A protein surface that mixes small greasy patches with long charged side chains poses an awkward problem: a binder must cover the hydrocarbon without burying a charge that has no partner. The mostly helical site on this bacterial antibiotic biosynthesis monooxygenase was such a surface, and the starting design was an 81-residue minibinder.

Target sequence: MAISSMILSLSATEAIAANASPMVRIAEIEVDPDQLAAYKAILAEEQEASVRLEPGVLMLHSVAIAAQPNQIRLLEVYADRAAYEAHIRSSHFVKYKTSTERMVRSLKLIETTPILLCAKAAADSKSLVPTCR

Starting binder sequence: QKERLRKLREFLFLAGDLLTGKLTEKEREETIDKLIKGAKELGEELTKEEFEEAAKNDNPESPVYPFTFEVMVEKDELKQQ

The two are predicted to dock like this:
Amino acid sequence: MAISSMILSLSATEAIAANASPMVRIAEIEVDPDQLAAYKAILAEEQEASVRLEPGVLMLHSVAIAAQPNQIRLLEVYADRAAYEAHIRSSHFVKYKTSTERMVRSLKLIETTPILLCAKAAADSKSLVPTCR
Amino acid sequence: QKERLRKLREFLFLAGDLLTGKLTEKEREETIDKLIKGAKELGEELTKEEFEEAAKNDNPESPVYPFTFEVMVEKDELKQQ
């Protein structure tokens, strides 16, 4: 019967709409150049685990500044502050933080007010409709 | 204040060594013994099994992780004083 499928679809839609106040930060990270390759591997593992395991971690995008590759910029999007607080207590975050503490020369966390957060569906998705919030 | 900050920093140093997974079996056992003692001095009773599971990533629900986060927070708060 299609009623069960419609009920599940409406529940997922309602959960998405309930994320009306995302918490968005930019991290600026200066890494010891001699440890940059190790740092990037540890950060990537933590980011992958966070997005896969935590429904409240909506996006983690990190980049190295091309002209200054030890300067990392990370855009972080959490469903709300409670999601962020769960994230920083997770096993994968704690492993990242303790493992990289001696590799990071400075960290700056910048609170932001989002203008609009848009992305296209993943390349292997059958949906081509972009999402914006 | 200075003695507590030293204990917090020592715990974090040992936790980082444990969680990176680069210790020999003997070094891991010695590090866990120190972590158990250090956690108790900081007010938390954690078991050898809990640290072993954390070191091997066998239990993501381990209390070692949230406790280690609390240690990081207190260390930063005392450092600012």
């Amino acid at each position: 019967m299609a009623i069960s499928s419609m009920i599940l679809s409406l529940s997922a839609t309602e959960a998405i709409a309930a994320n009306a106040s995302p918490m968005v930060r930019i991290a600026e990270i200066e890494v010891d150049p001699d440890q940059l390759a190790a740092y990037k591997a540890i950060l990537a593992e933590e980011q992958e685990a966070s997005v896969r395991l935590e429904p409240g971690v909506l996006m983690l995008h990190s980049v190295a500044i091309a002209a200054q590759p030890n300067q990392i910029r990370l855009l972080e999007v959490y469903a709300d502050r409670a999601a962020y607080e769960a994230h920083i207590r997770s096993s994968h975050f704690v492993k990242y933080k303790t493992s990289t503490e001696r590799m990071v020369r400075s960290l700056k966390l910048i609170e932001t007010t989002p203008i609009l957060l848009c992305a296209k569906a993943a390349a292997d998705s059958k949906s081509l409709v972009p999402t914006c919030r | 204040q200075k003695e507590r900050l030293r204990k917090l920093r020592e715990f974090l140093f040992l936790a980082g060594d444990l969680l990176t997974g680069k210790l020999t079996e003997k070094e891991r056992e010695e590090t866990i013994d120190k972590l158990i003692k250090g956690a108790k001095e900081l007010g938390e009773e954690l078991t050898k099994e809990e640290f072993e599971e954390a070191a091997k990533n066998d239990n993501p629900e381990s209390p070692v992780y949230p406790f280690t986060f609390e240690v990081m927070v207190e260390k930063d708060e005392l450092k600012q004083q």

All structures and effects came from computational predictions of the interface, and none was confirmed by experiment.

At the start, the binder's fourth helix laid Y65, T68, F69 and M72 along the target from I88 to K97, and its K75 formed a salt bridge with target E101. From the first helix, F13, L19 and T20 met target R102, K95 and S99, respectively. Each mutant was made from, and compared with, the best design so far, called the working design.

The A54R mutant was predicted to bind worse. A54, in the third helix, had only grazed target K95, and with arginine the binder could not be placed reliably. A long cation near that lysine may have been unfavorable.

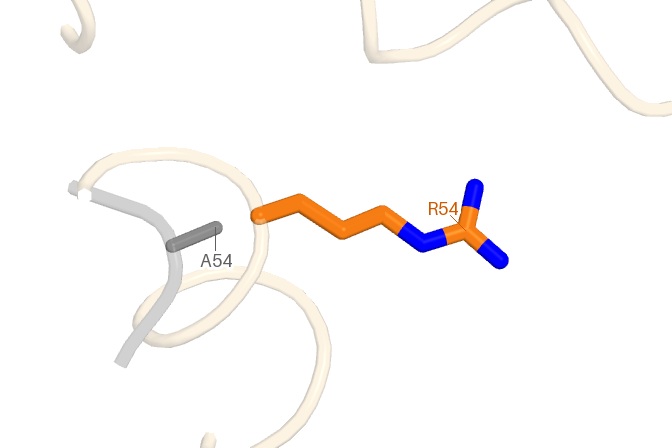
A54R is overlaid on the earlier pose, with the old side chain gray and the new one orange; target residues, blue in close-ups, are too distant to appear. Only one of the repeated predictions is pictured each time, with dashes for its possible hydrogen bonds; the discussion ignores those that don't recur across predictions.

Computed binding also went down with F13S/A54Y/F69Y. F13 had rested on target R102 and F69 on target I88 and R89, but the mutant had no dependable binding geometry, and the loss could not be assigned to one replacement.

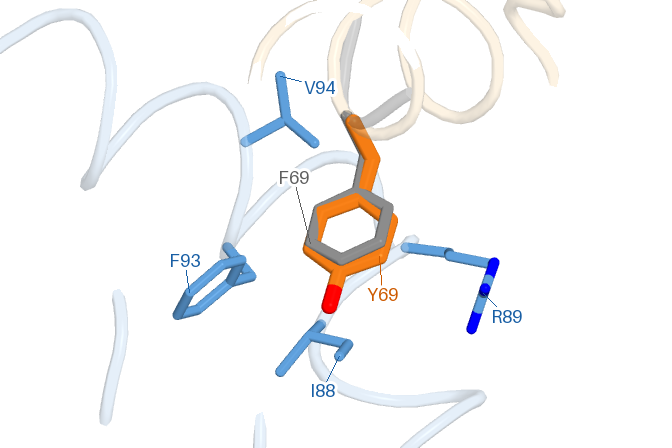
F69Y is overlaid on the earlier pose beside target I88, R89, F93 and V94.

F13G/L19H/T68I left predicted affinity about the same. H19 still met target K95 and I68 still met target V94, while glycine scarcely reached target R102 and binder T20 left target S99. Either those lost contacts mattered little, or gains elsewhere offset them.

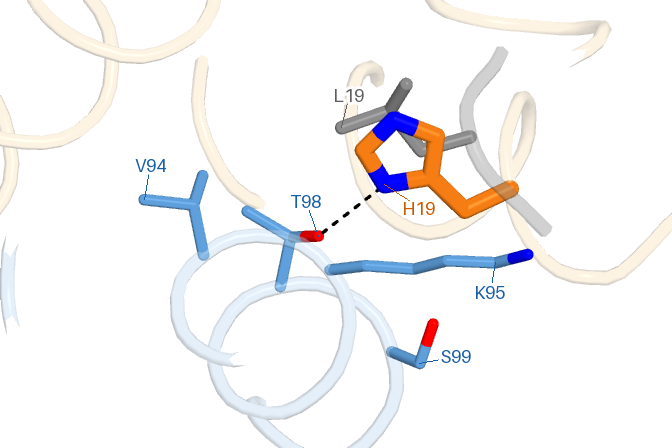
L19H is shown with target V94, K95, T98 and S99.

With F13Y alone, computed binding held steady. Tyrosine lay against target R102 as phenylalanine had, although binder Y65 lost touch with target K95. Either ring can lie along an arginine, and the hydroxyl apparently added little.

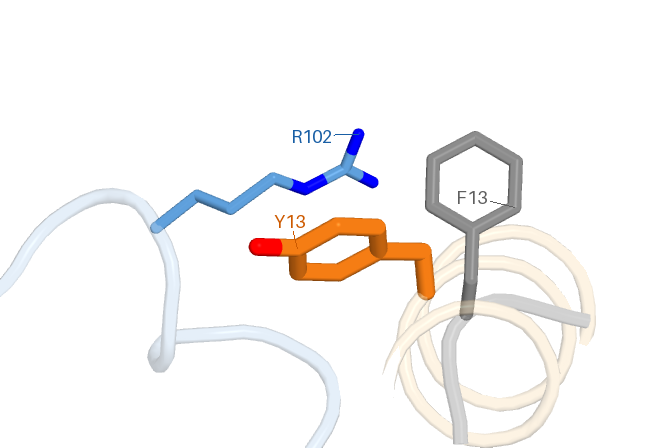
F13Y is shown with target R102.

F69E made binding less likely, by the model. The ring had covered target I88 and R89, and without it no convincing complex emerged. Although glutamate can pair with arginine, this patch seemed to need nonpolar cover more than an opposite charge.

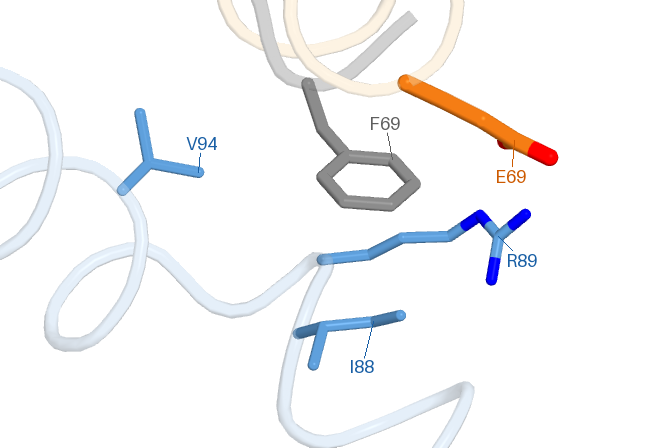
F69E is overlaid on the earlier pose beside target I88, R89 and V94.

Predicted affinity fell for P60K/Y65N/T68Y. Y65 had spanned target S91, V94 and K95, with T68 also on V94, whereas the mutant's placement was uncertain. Removing one ring and inserting another nearby may have spoiled the fit, though the loop replacement could also have contributed.

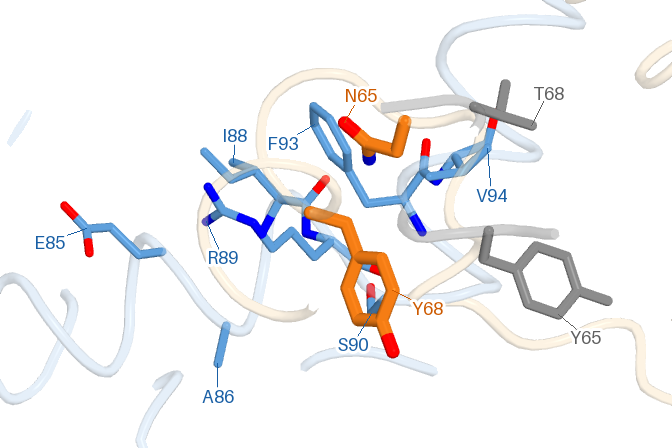
Y65N and T68Y are overlaid on the earlier pose near target residues including I88, R89, F93 and V94.

L5E/F13Y/T68I was predicted to bind better and became the working design. Position 5 had no lasting target contact, Y13 stayed on target R102, and binder Y65 again left target K95. Isoleucine kept threonine's branched shape while offering target V94 pure hydrocarbon, a plausible benefit, but T68I was never tested alone.

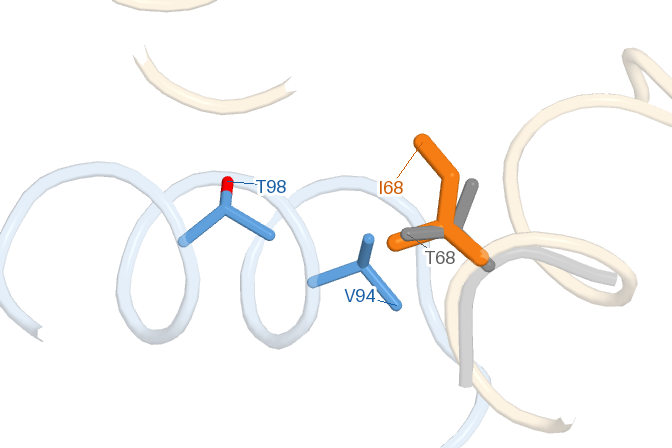
T68I is shown with target V94 and T98.

A15G/E70D lowered computed binding. Position 15 only brushed target T98 before and after, and position 70 had no regular partner, so contacts did not explain the result. Both new residues favor helices less than those they replaced, which may have mattered.

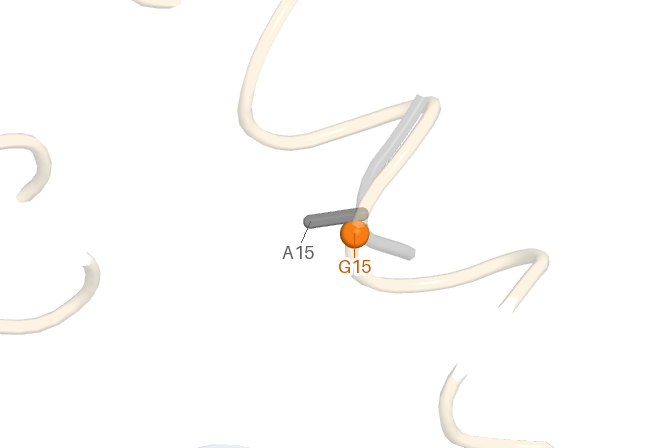
A15G is shown with no target residue close enough to draw.

Predicted affinity rose with K75Y, which was carried forward. The salt bridge to target E101 gave way to ring packing on the same residue, and binder Y13, A15 and M72 gained contacts with target E101, T98 and F93, respectively. Glutamate has a hydrocarbon stem as well as a charged tip, and a broad ring against it may have seated both helices more closely.

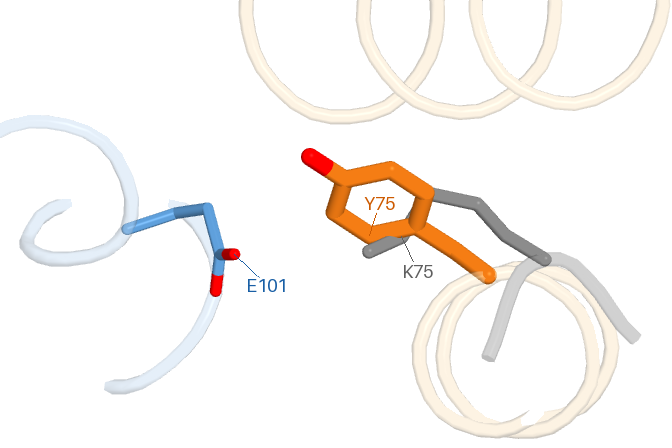
K75Y is shown with target E101.

A15M/Y65F/D76L was predicted to bind far worse. F65 kept its contacts with target S91 and V94, and L76 removed a like charge near target E101. However, M15 hardly touched target T98, binder Y13 left E101, and binder M72 left target F93 and V94. Methionine may have been too bulky for alanine's place, but its effect was not isolated.

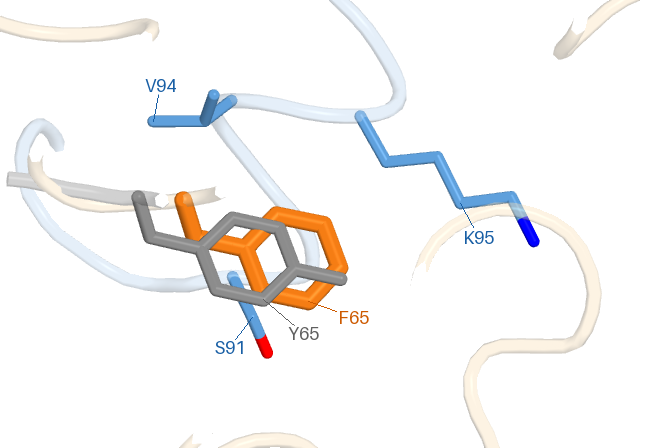
Y65F is shown with target S91, V94 and K95.

By the model, Y13I/Y75D was less likely to bind. I13 still touched target R102 but lacked the backbone hydrogen bond to it and the contact with target E101. D75 no longer engaged E101, and binder A15 and M72 lost packing too. Putting a short acid near a glutamate was a likely cause.

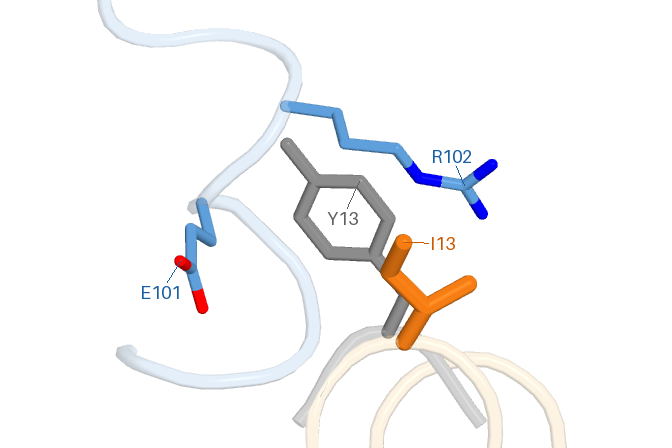
Y13I is shown with target E101 and R102.

Computed binding went down with E50Q. Neither side chain at this third-helix position made a persistent target contact, so the interface offered no explanation.

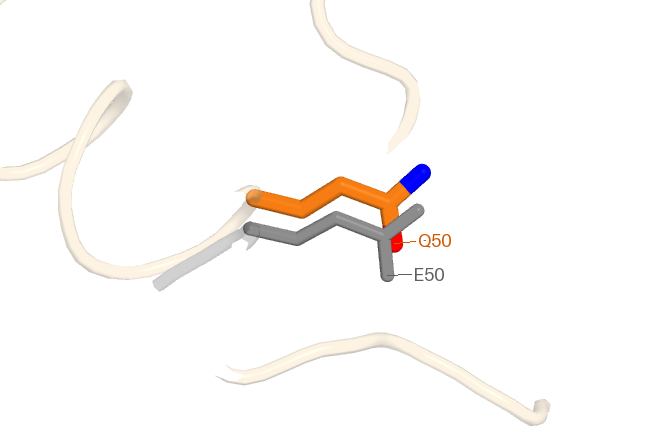
E50Q is shown with no target residue within drawing range.

With E44K/P66K, predicted affinity rose sharply, and both replacements entered the working design. Neither lysine held a steady target contact. Instead, binder loop residue D58 gained packing on target S91 and a salt bridge with target K95, while binder P60 reached target S90. Removing a proline from the fourth helix may have let the preceding loop settle, although the two replacements were not separated.

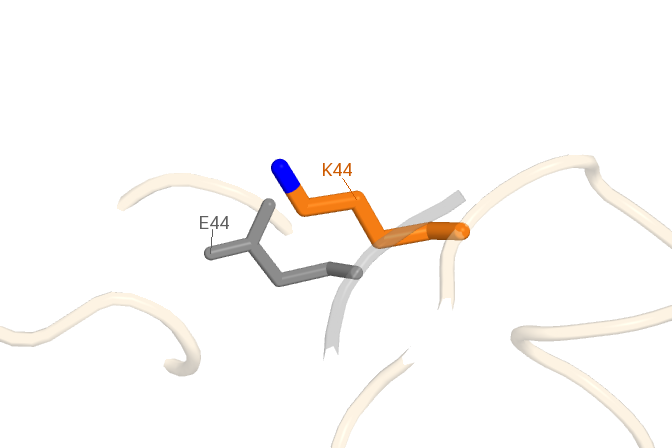
E44K is shown without target residues, none being near enough.

G16H was far less likely to bind, by the model. Glycine had sat at the edge of contact with target T98 and S99, and histidine left the binder without a reliable placement. There was probably no room for a ring where the helices approached each other.

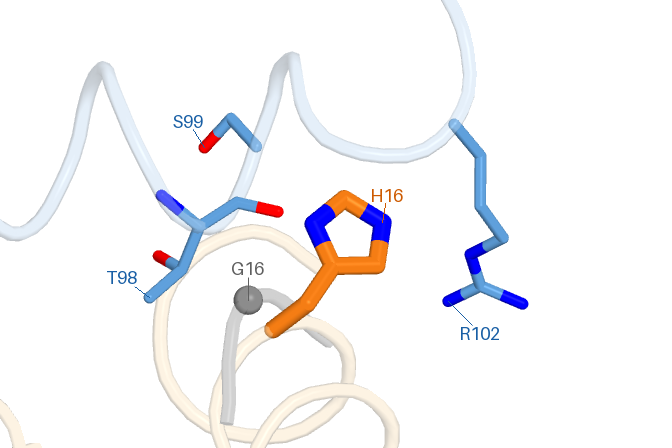
G16H is shown with target T98, S99 and R102.

Computed binding dropped steeply for L12F/I68M. F12 reached target K97, T98 and E101, M68 touched target T98 as well as V94, and binder D58 traded packing on target S91 for a backbone hydrogen bond. Meanwhile, binder A15 and P60 lost target T98 and S90, respectively. The larger side chains may have made their own contacts at the expense of the overall fit.

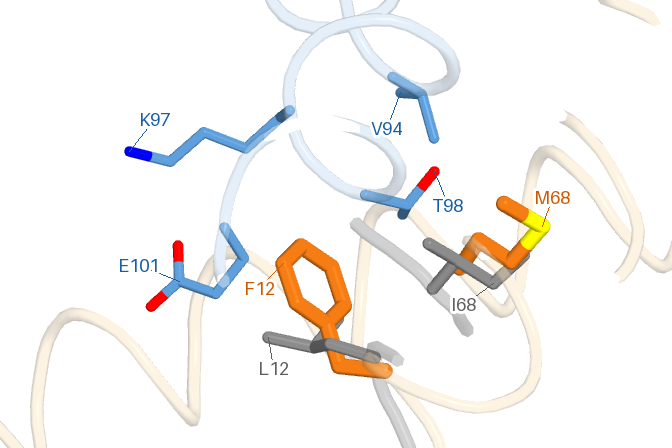
L12F and I68M are shown with target V94, K97, T98 and E101.

Y13R was predicted to bind far worse. Tyrosine had covered target E101 and R102, whereas arginine only skimmed R102. Binder R9 and Y75 gained interactions with E101, but binder A15 and P60 lost their packing. Because glycine had been tolerated here in an earlier combination, repulsion from R102 seemed a better explanation than loss of the ring alone.

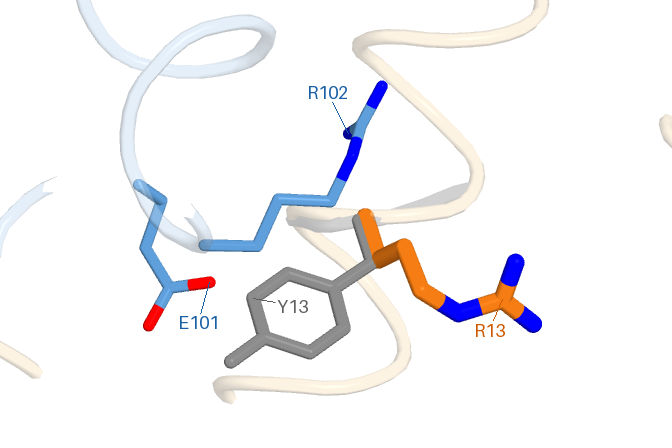
Y13R is shown with target E101 and R102.

L19Y/P60Y/Y75K brought a large fall in predicted affinity. The old residues had met target K95, S90 and E101, respectively, and the mutant gave no trustworthy complex. Undoing K75Y probably contributed, and the two new rings may have added crowding.

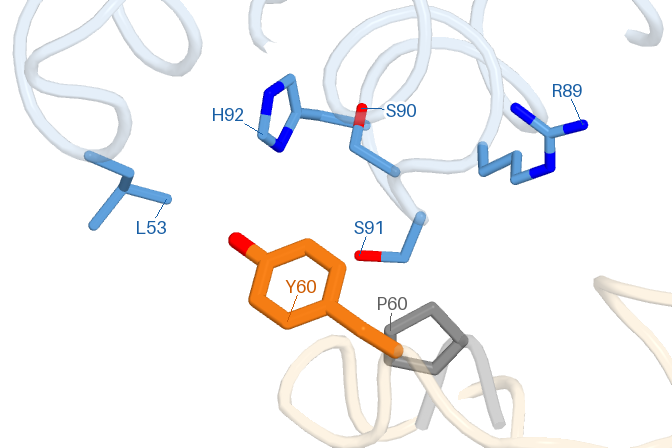
P60Y is shown with target L53, R89, S90, S91 and H92.

Y13I alone left computed binding essentially unchanged and was not kept. Isoleucine packed against target E101 and R102 without the backbone hydrogen bond. At E101, binder R9 gained a salt bridge as K79 lost one, and Y75 added a hydrogen bond; binder P60 left target S90. This tolerance pointed to Y75D as the harmful part of Y13I/Y75D, although the working design had since changed.

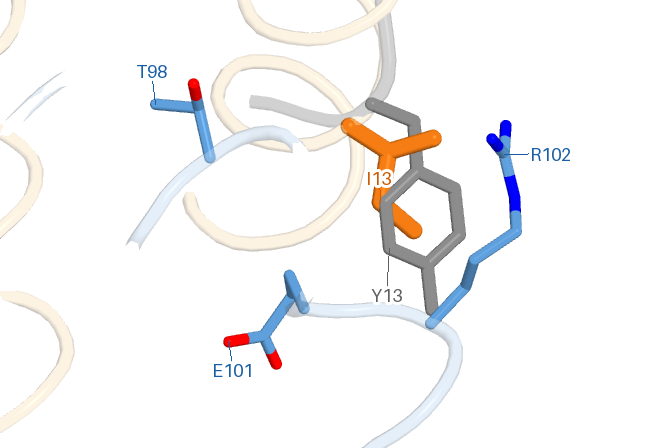
Y13I is shown with target T98, E101 and R102.

The best design overall carried L5E/F13Y/E44K/P66K/T68I/K75Y. It was predicted to bind far better than the start, with a confidently modelled interface.

Final binder sequence: QKERERKLREFLYLAGDLLTGKLTEKEREETIDKLIKGAKELGKELTKEEFEEAAKNDNPESPVYKFIFEVMVEYDELKQQ

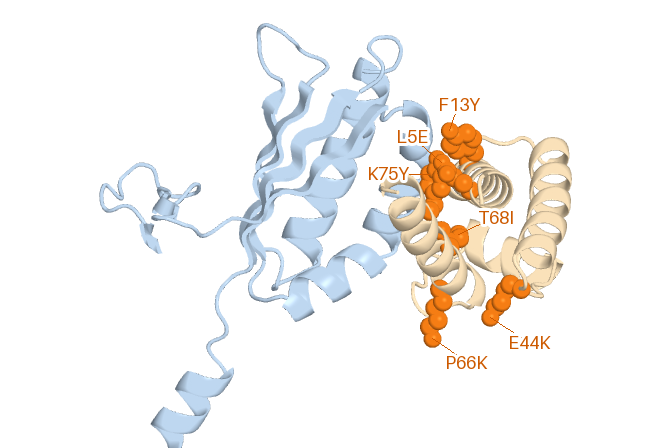
The final complex is shown with the target pale blue, the binder pale orange and the side chains that differ from the start as orange spheres.

For this target, the predictions favored a largely nonpolar face on the binder's fourth helix: rings at 65 and 69 over target S91, V94, I88 and R89, isoleucine at 68 against V94, and methionine at 72 across F93, V94 and K97. At 75, tyrosine packing against target E101 was preferred to a lysine salt bridge. The first helix was best served by an uncharged aromatic or branched side chain at 13, with small residues, A15 and G16, facing target T98. Around this core, binder D17, D58, D76 and K79 paired with target R102, K95, K97 and E101, respectively.

The predictions disfavored arginine at binder positions 13 and 54, an acid at 69 and probably at 75, and bulk at 16, as well as combinations that enlarged 12 or 15. Positions without direct contact also mattered: glutamate was preferred to glutamine at 50, and lysines at 44 and 66 together accompanied a closer fit of the binder loop carrying D58 and P60.